# Fitting a minibinder to 6-carboxytetrahydropterin synthase

The site on this *Pedomonas* enzyme posed a problem of mixed chemistry. Its strands and loops offered small nonpolar patches among histidines, charged side chains and exposed backbone, so a partner had to cover the former while satisfying the polar groups beside them. Every structure and effect on binding described here came from computation rather than experiment.

Target sequence: MPYEITKSFLFDAAHQLASNVTPGHIYAGVHGHSFEAELAFAGEPDPETGWVKDLGEIDRILNAIRDQLDHKYLNEVPGLEKPTLENICAWIWNRVQPDLPELVRVTVRRGSFREACTYTGPIA

Starting binder, 85 residues: HRPARALFAFFGGDRDAEEIYEIQLEIYRNSPDLNLYRKDPDDPRELDFLMAMFRAALKQNGLGIDINPEDFRIFYEAFEAALQQ

Here is the predicted structure of the unmutated complex.
Amino acid sequence: MPYEITKSFLFDAAHQLASNVTPGHIYAGVHGHSFEAELAFAGEPDPETGWVKDLGEIDRILNAIRDQLDHKYLNEVPGLEKPTLENICAWIWNRVQPDLPELVRVTVRRGSFREACTYTGPIA
Amino acid sequence: HRPARALFAFFGGDRDAEEIYEIQLEIYRNSPDLNLYRKDPDDPRELDFLMAMFRAALKQNGLGIDINPEDFRIFYEAFEAALQQ
Repeated sequence: MPYEITKSFLFDAAHQLASNVTPGHIYAGVHGHSFEAELAFAGEPDPETGWVKDLGEIDRILNAIRDQLDHKYLNEVPGLEKPTLENICAWIWNRVQPDLPELVRVTVRRGSFREACTYTGPIA
Repeated sequence: HRPARALFAFFGGDRDAEEIYEIQLEIYRNSPDLNLYRKDPDDPRELDFLMAMFRAALKQNGLGIDINPEDFRIFYEAFEAALQQ
């Protein structure tokens, strides 16, 4: 696909990863991050509209996803019981891709956006 | 003696105010890249998020403290004031 369009959203959320680390590790206790999720959609512009995809449709779906993550303790969000960057990426993918099959990648960033994970869907 | 620590005992009943203060302090210390905004102190979503983190941390430490939003607001304002000192 020759074009990608991207949309991003910010969310603040808390989590803990006590089951993944030894006691006393900094990830073991409850703590928060400001996150950015960036989603990319690939395709060709429709000759009639000039769009790869209706950005308003993308916005509606992404706002619904953001509302499930923002200001949340992620460990209690269904499907995010182990809320690593990798699992957050997959969680977003799985809830967006059925409605927007043009999705080609999800990137979630934290650590003042210096730490990131990108997910490109299941291995074919 | 710090005024914020005296207020912390208010929420814990018999609990040591220092223990409750330290729990909130650990959340704060471990969240350096959280751009938690409190631009509107009456916005219930901001307070609900702060309270959700605090409740989760209390549970993780084996404490069954039940706190309502008004009492949490008083506690958190005292915590923030203590950080400025």

The binder touched the target mainly through helix 3 and the loop following helix 2. Each round made replacements in the incumbent, the best binder so far, and was judged against it.

## Helix 3 and the target's loops

Round 1 introduced R45K, F49L and Q60V, and the complex was predicted to form less readily. On helix 3, Lys45 rested against the target's His71 without arginine's salt bridge to Asp70. Leu49 kept the target's Asp12, Ala13 and His71 but missed Ala14. Val60, lacking an amide, gave up hydrogen bonds to the target backbone at Ala28 and Val30. New contacts with the target's Ile26 and Tyr27 apparently did not compensate.

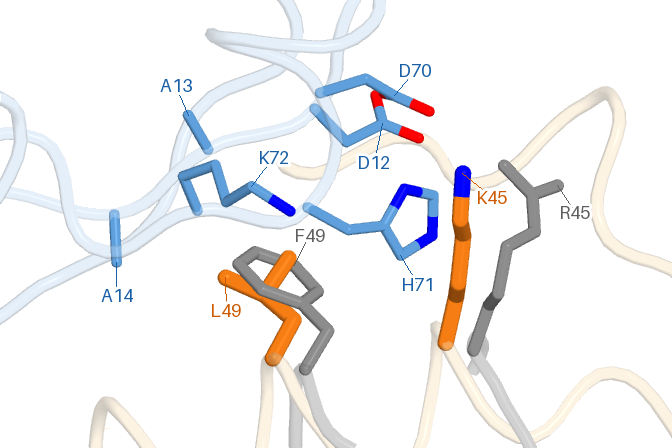
F49L and R45K near the target's Asp12, Ala13, Ala14, Asp70 and His71, with old side chains gray, new ones orange and target residues blue. In every panel, a dashed line is a polar contact in that particular model; a bond that most other predictions lack is treated as absent in the text.

I'd call round 2, M53F with A56L, a heavy loser for predicted binding. The binder's Met53 had lain against the target's Ala14, and its Ala56 against Val30 and Tyr73. Enlarging both may have crowded the helix, but the variant had no reliable docked structure in which to check.

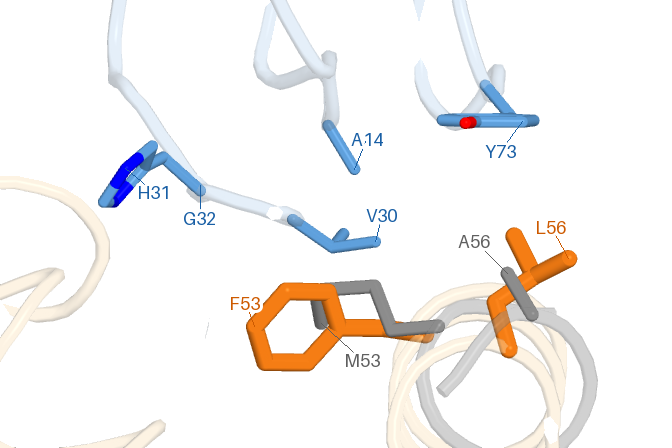
M53F and A56L beside the target's Ala14, Val30 and Tyr73.

With A56G and A57V in place in round 3, predicted binding fell sharply. Both binder alanines had touched the target's Val30. Glycine removes a methyl group and valine adds branching next to the backbone, and both favor a helix less than alanine does. No dependable complex emerged to separate these possibilities.

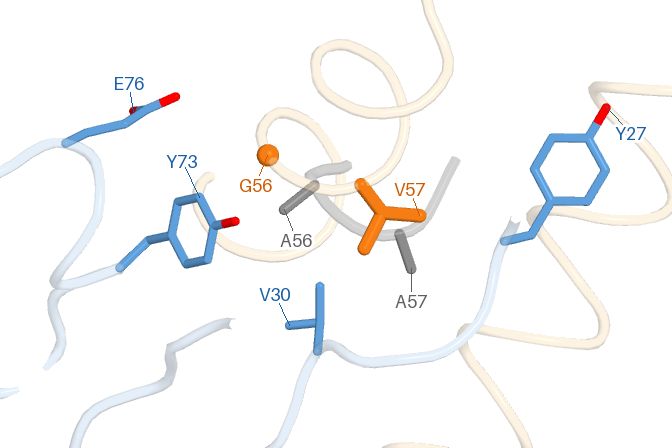
A56G and A57V near the target's Val30 and Tyr73.

In round 4, the interaction made by the R45N, A56I variant lost much of its computed strength. Asparagine could not reproduce the binder's salt bridge to the target's Asp70, and branched isoleucine may have sat poorly against Val30 and Tyr73. The placement was too uncertain to confirm either idea.

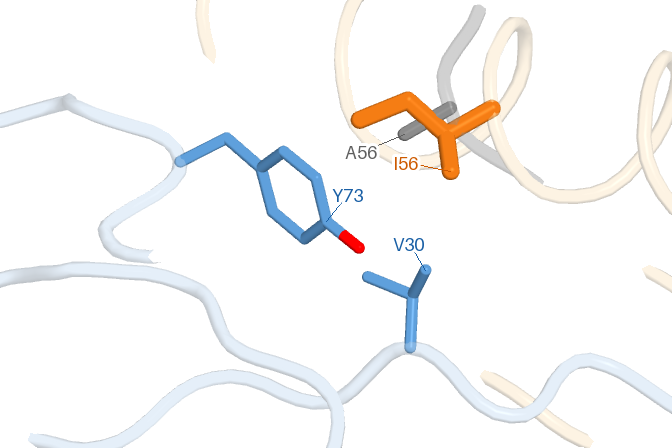
A56I beside the target's Val30 and Tyr73.

In round 5's E46A, M53R variant, the binder's predicted hold was far weaker. Its Glu46 had only grazed the target's His71, whereas Met53 had covered Ala14. Putting a charge against that methyl group seemed the likelier cost, though no trustworthy arrangement was found.

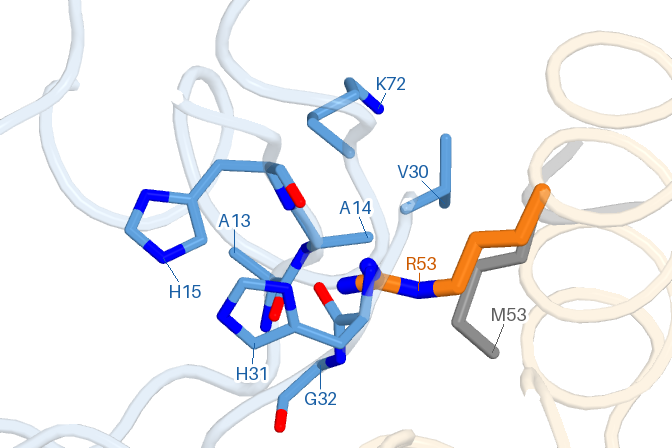
M53R, laid onto the earlier design's pose, near the target's Ala14, Val30 and His31.

## The binder's loop and the ends of helix 3

Given S31Y and M53D in round 6, the complex was expected to form far less readily. In the binder's loop, Ser31 had hydrogen-bonded to the backbone of the target's Gly32, a close approach that a tyrosine ring would struggle to copy. Aspartate brought charge to the spot facing the target's Ala14. The chains found no convincing fit.

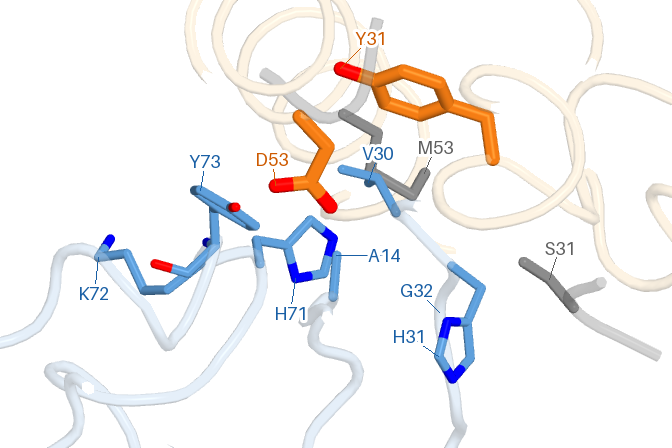
M53D and S31Y, laid onto the earlier design's pose, near the target's Ala14, His31 and Gly32.

Round 7 combined I27L, D33H and Q60Y, which I'd rate a severe loss for modelled binding. Ile27, on helix 2, had scarcely reached the target's Val30. The binder's Asp33, however, had hydrogen-bonded to the target's His33 and Gly111 backbone, and its Gln60 to the backbone at Ala28 and Val30. Rings may have suited neither polar site, although the docking remained unresolved.

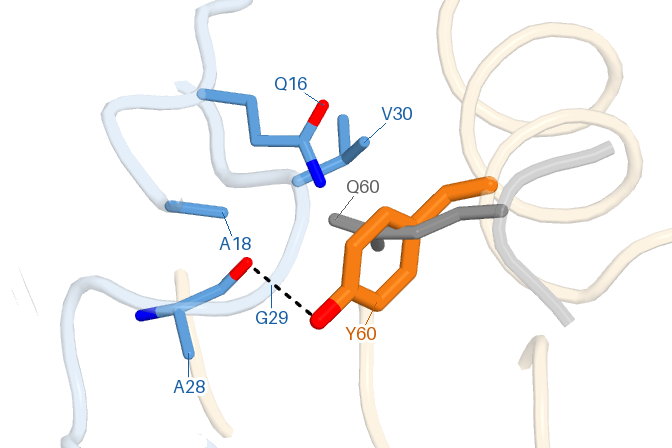
Q60Y near the target's Gln16, Ala28, Gly29 and Val30.

With D33E, R45N and A57S in round 8, predicted binding dropped steeply and no credible complex remained. Glutamate kept the charge of the binder's Asp33 but carried it farther out, perhaps overshooting its partners. Asn45 lacked the charge to pair with the target's Asp70, and Ser57 made a contact point for the target's Val30 more polar.

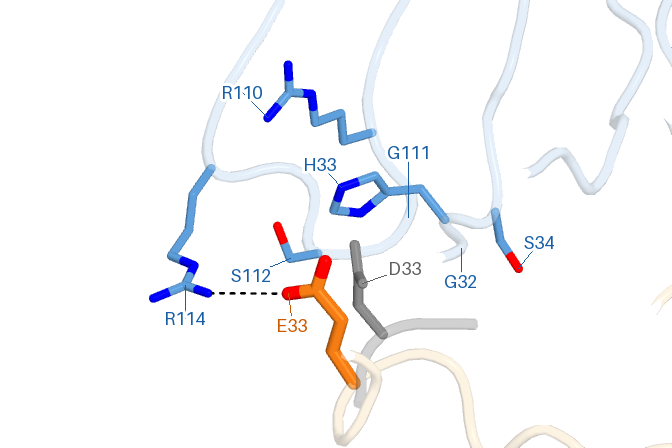
D33E near the target's His33, Ser34 and Gly111.

The interaction of round 9's A57G, Q60L variant lost computed strength against the incumbent. The binder's Gly57 only brushed the target's Ala28 and Val30, and its Ala56 also came away from Val30. Leu60 leaned on the target's Gln16 but could not supply glutamine's hydrogen bonds. New contacts with the target's Tyr27 did not appear to offset the loosened helix end.

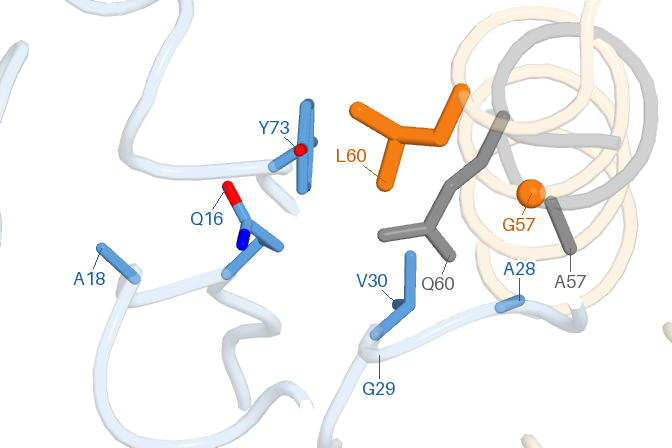
Q60L and A57G near the target's Gln16, Ala28 and Val30.

## The rim of the interface

In round 10's A52M, E80I variant, the predicted hold on the target was stronger. Ala52, on helix 3, had made no lasting contact, while methionine reached the target's Lys72 and Tyr73. Its flexible nonpolar chain plausibly suited the lysine's hydrocarbon stem and the aromatic ring. Ile80, on helix 4, stayed clear of the target, though an indirect contribution remained possible. Backbone hydrogen bonds to the target's Ser34 lapsed, as did the contact between the binder's Phe49 and the target's Ala14. Both replacements entered the incumbent.

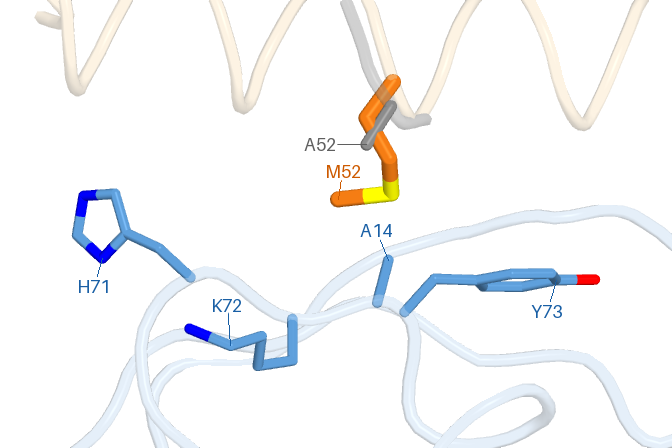
A52M beside the target's Ala14, Lys72 and Tyr73.

After K39R and R45K in round 11, the complex was predicted to form more readily. Binder position 39, in a loop, made a salt bridge with the target's Asp12 before and after. Position 45 likewise kept its bridge to Asp70, its contact with His71 and its proximity to the like-charged Arg66. The binder's Leu34 added a contact with the target's Ser34, but little else explained the gain. Both were carried forward, and their success suggested that lysine at 45 had not by itself sunk round 1.

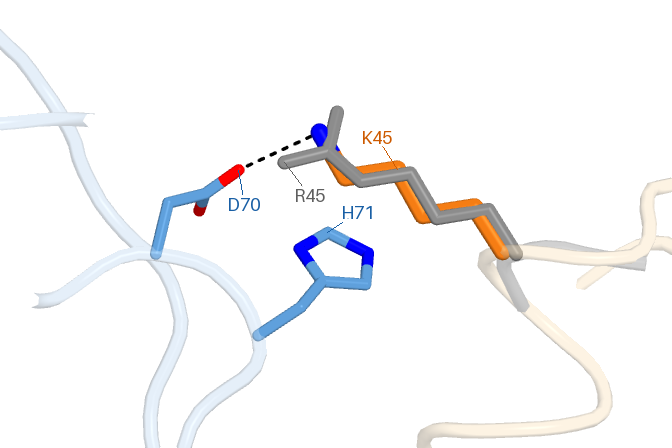
R45K beside the target's Asp70 and His71.

I'd call round 12, with E26S, D48G and L83V, a winner for predicted binding. These positions, on helices 2, 3 and 4 respectively, had no steady target contact before or after. Elsewhere, the binder's Asp33 regained its hydrogen bond to the target's His33 and its contact with Gly111, and Met52 reached the target's Ala14. The effect was presumably indirect, through the binder's shape or reduced negative charge. All three joined the incumbent.

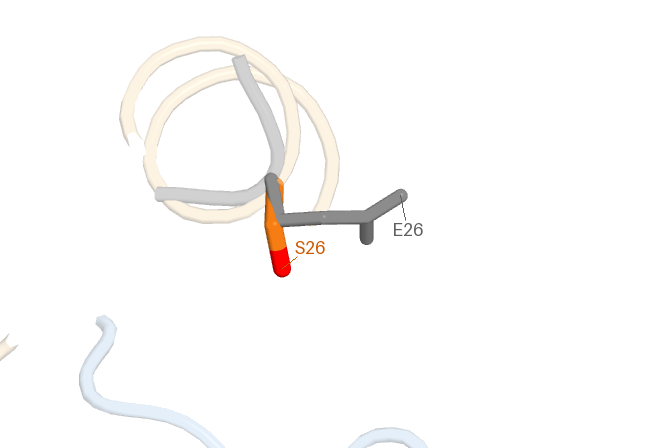
E26S, with no target residue close enough to be drawn.

With E22R and N30Q in round 13, computed binding stayed about level. On helix 2, position 22 remained out of contact, while Gln30 lay against the target's His31 as asparagine had. That edge seemed to accept either amide length. Neither replacement was kept.

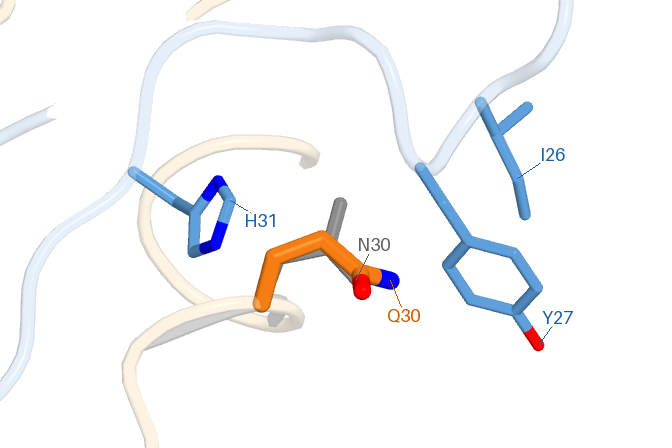
N30Q near the target's Ile26, Tyr27 and His31.

## Facing the target's strands and Tyr73

The interaction made by round 14's D33F, L34K, A56G variant was predicted to be far weaker than the incumbent's. Phenylalanine removed the binder's loop carboxylate, lysine put charge where Leu34 had covered the target's Asp12, Gly32 and His33, and glycine withdrew a methyl from the target's Val30 and Tyr73. Without a reliable structure, the damage could not be apportioned.

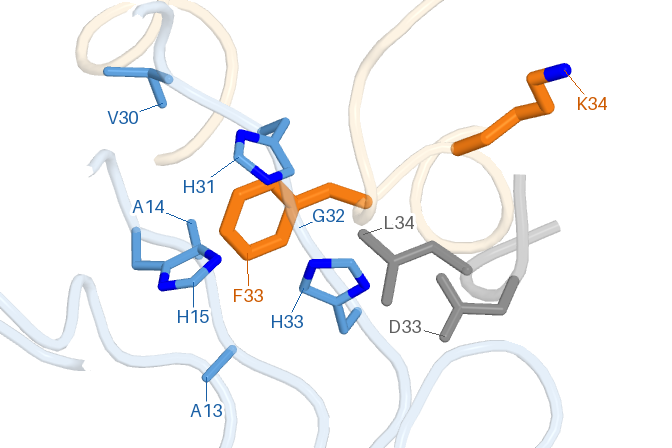
D33F and L34K, laid onto the earlier design's pose, near the target's His31, Gly32 and His33.

In round 15's L34S, E46Y, F49H variant, the modelled hold was much weaker. The binder's Glu46 had by then formed a hydrogen bond to the target's His71, and its Phe49 had covered Asp12, Ala13 and His71. Serine and histidine offered less nonpolar surface than Leu34 and Phe49, and tyrosine removed the carboxylate. Any of these could have contributed, as no settled binding mode emerged.

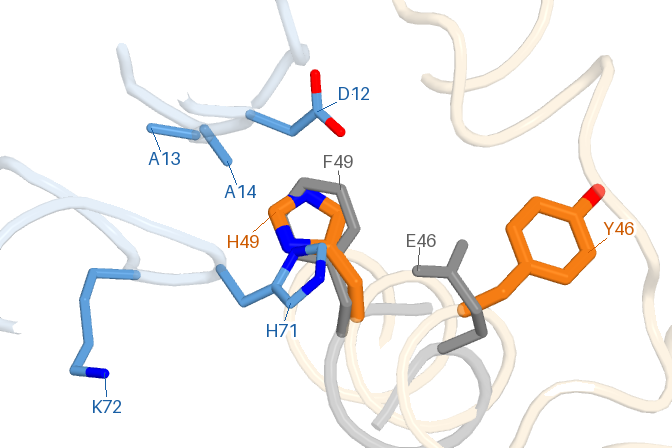
F49H and E46Y near the target's Asp12, Ala13 and His71.

With E22R and A56L in round 16, the complex was expected to form about as readily. The binder's Arg22 made no steady contact, and Leu56 met the target's Val30 and Tyr73 as alanine had. Its neighbors traded contacts: Met53 gained the target's Val30 and Ala57 lost it, Met52 left Ala14, and Gln60 lost its bond to Ala28. Leucine therefore fitted here, casting suspicion on M53F in round 2, although the background had since changed. The incumbent stayed.

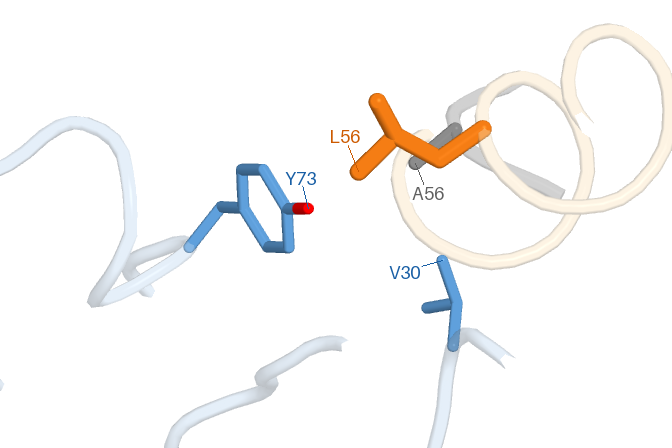
A56L beside the target's Val30 and Tyr73.

Round 17 paired L34S with M52V, and I'd count it a large loss for predicted binding. The binder's Ser34 kept the target's His33 but lost Asp12 and Gly32, while Val52 kept Tyr73 but lost Ala14 and Lys72. The binder's Asp33 also lost its hydrogen bond to the target's Ser34 backbone. Both shorter side chains seemed to leave useful surface uncovered.

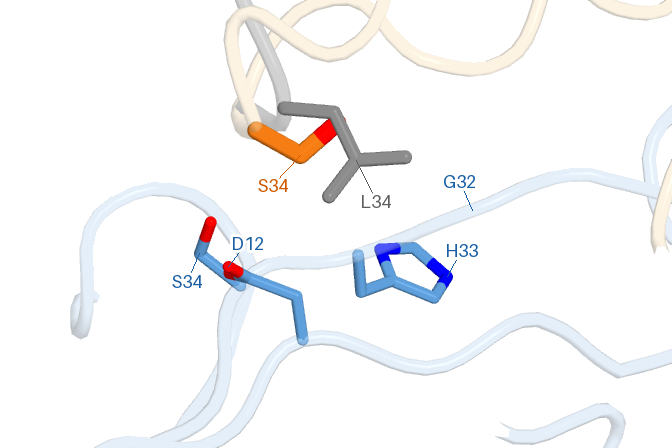
L34S near the target's Asp12, Gly32, His33 and Ser34.

With L34K and R39E in round 18, predicted binding fell a long way. Neither new binder residue held a steady contact. Lys34 abandoned leucine's patch, and Glu39 lost the salt bridge to the target's Asp12, which its charge would be expected to repel. The binder's Asp33 also let go of the target's His33, suggesting that the loop had shifted.

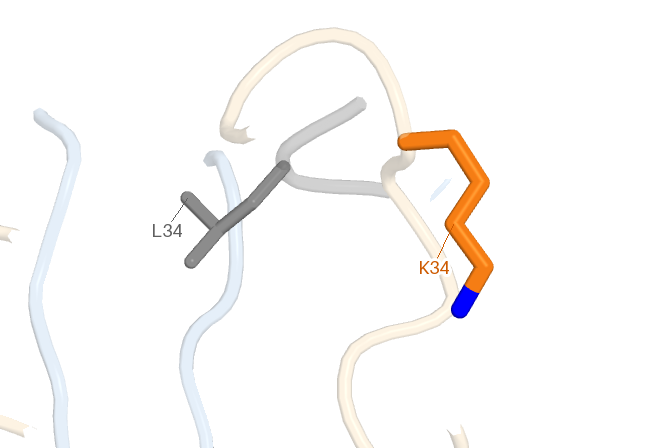
L34K, with the old binder laid onto the new pose and no target residue close enough to be drawn.

## What the site favored

The best design was the round 12 incumbent, carrying E26S, K39R, R45K, D48G, A52M, E80I and L83V. It was predicted to bind far better than the start, with a confidently modelled interface.

Final binder: HRPARALFAFFGGDRDAEEIYEIQLSIYRNSPDLNLYRRDPDDPKELGFLMMMFRAALKQNGLGIDINPEDFRIFYEAFIAAVQQ

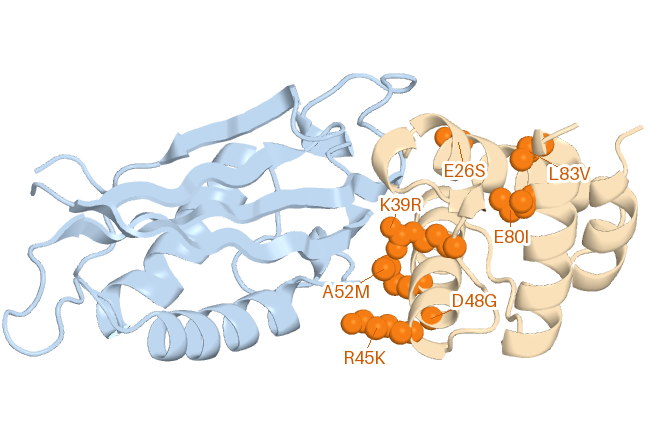
The whole final complex, with the target pale blue, the binder pale orange and side chains that differ from the start as orange spheres.

Because replacements always came in groups, each positional preference remained an inference. The predictions favored a nonpolar face on the binder's helix 3: Phe49 over the target's Asp12, Ala13 and His71, a long Met52 reaching Ala14, Lys72 and Tyr73, Met53 on Ala14, and a small Ala57 on Val30. Binder position 56 accepted alanine or, in the later background, leucine.

Around that face, they favored specific polar partners. The binder's Ser31 and Gln60 satisfied exposed target backbone, its Asp33 bonded to the target's His33 and nearby backbone, and its Glu46 to His71. Beside Asp33, the binder's nonpolar Leu34 covered the target's strands. Positive side chains at binder positions 39 and 45 met the target's Asp12 and Asp70.

The predictions argued against charge or a ring at binder position 53, serine or lysine at 34, shortening Met52, removing the positive charge at 39 or 45, and glycine or branching next to the backbone at 56 and 57. Every variant that replaced the binder's Asp33 or Gln60 also fared worse, so the computed results favored preserving both.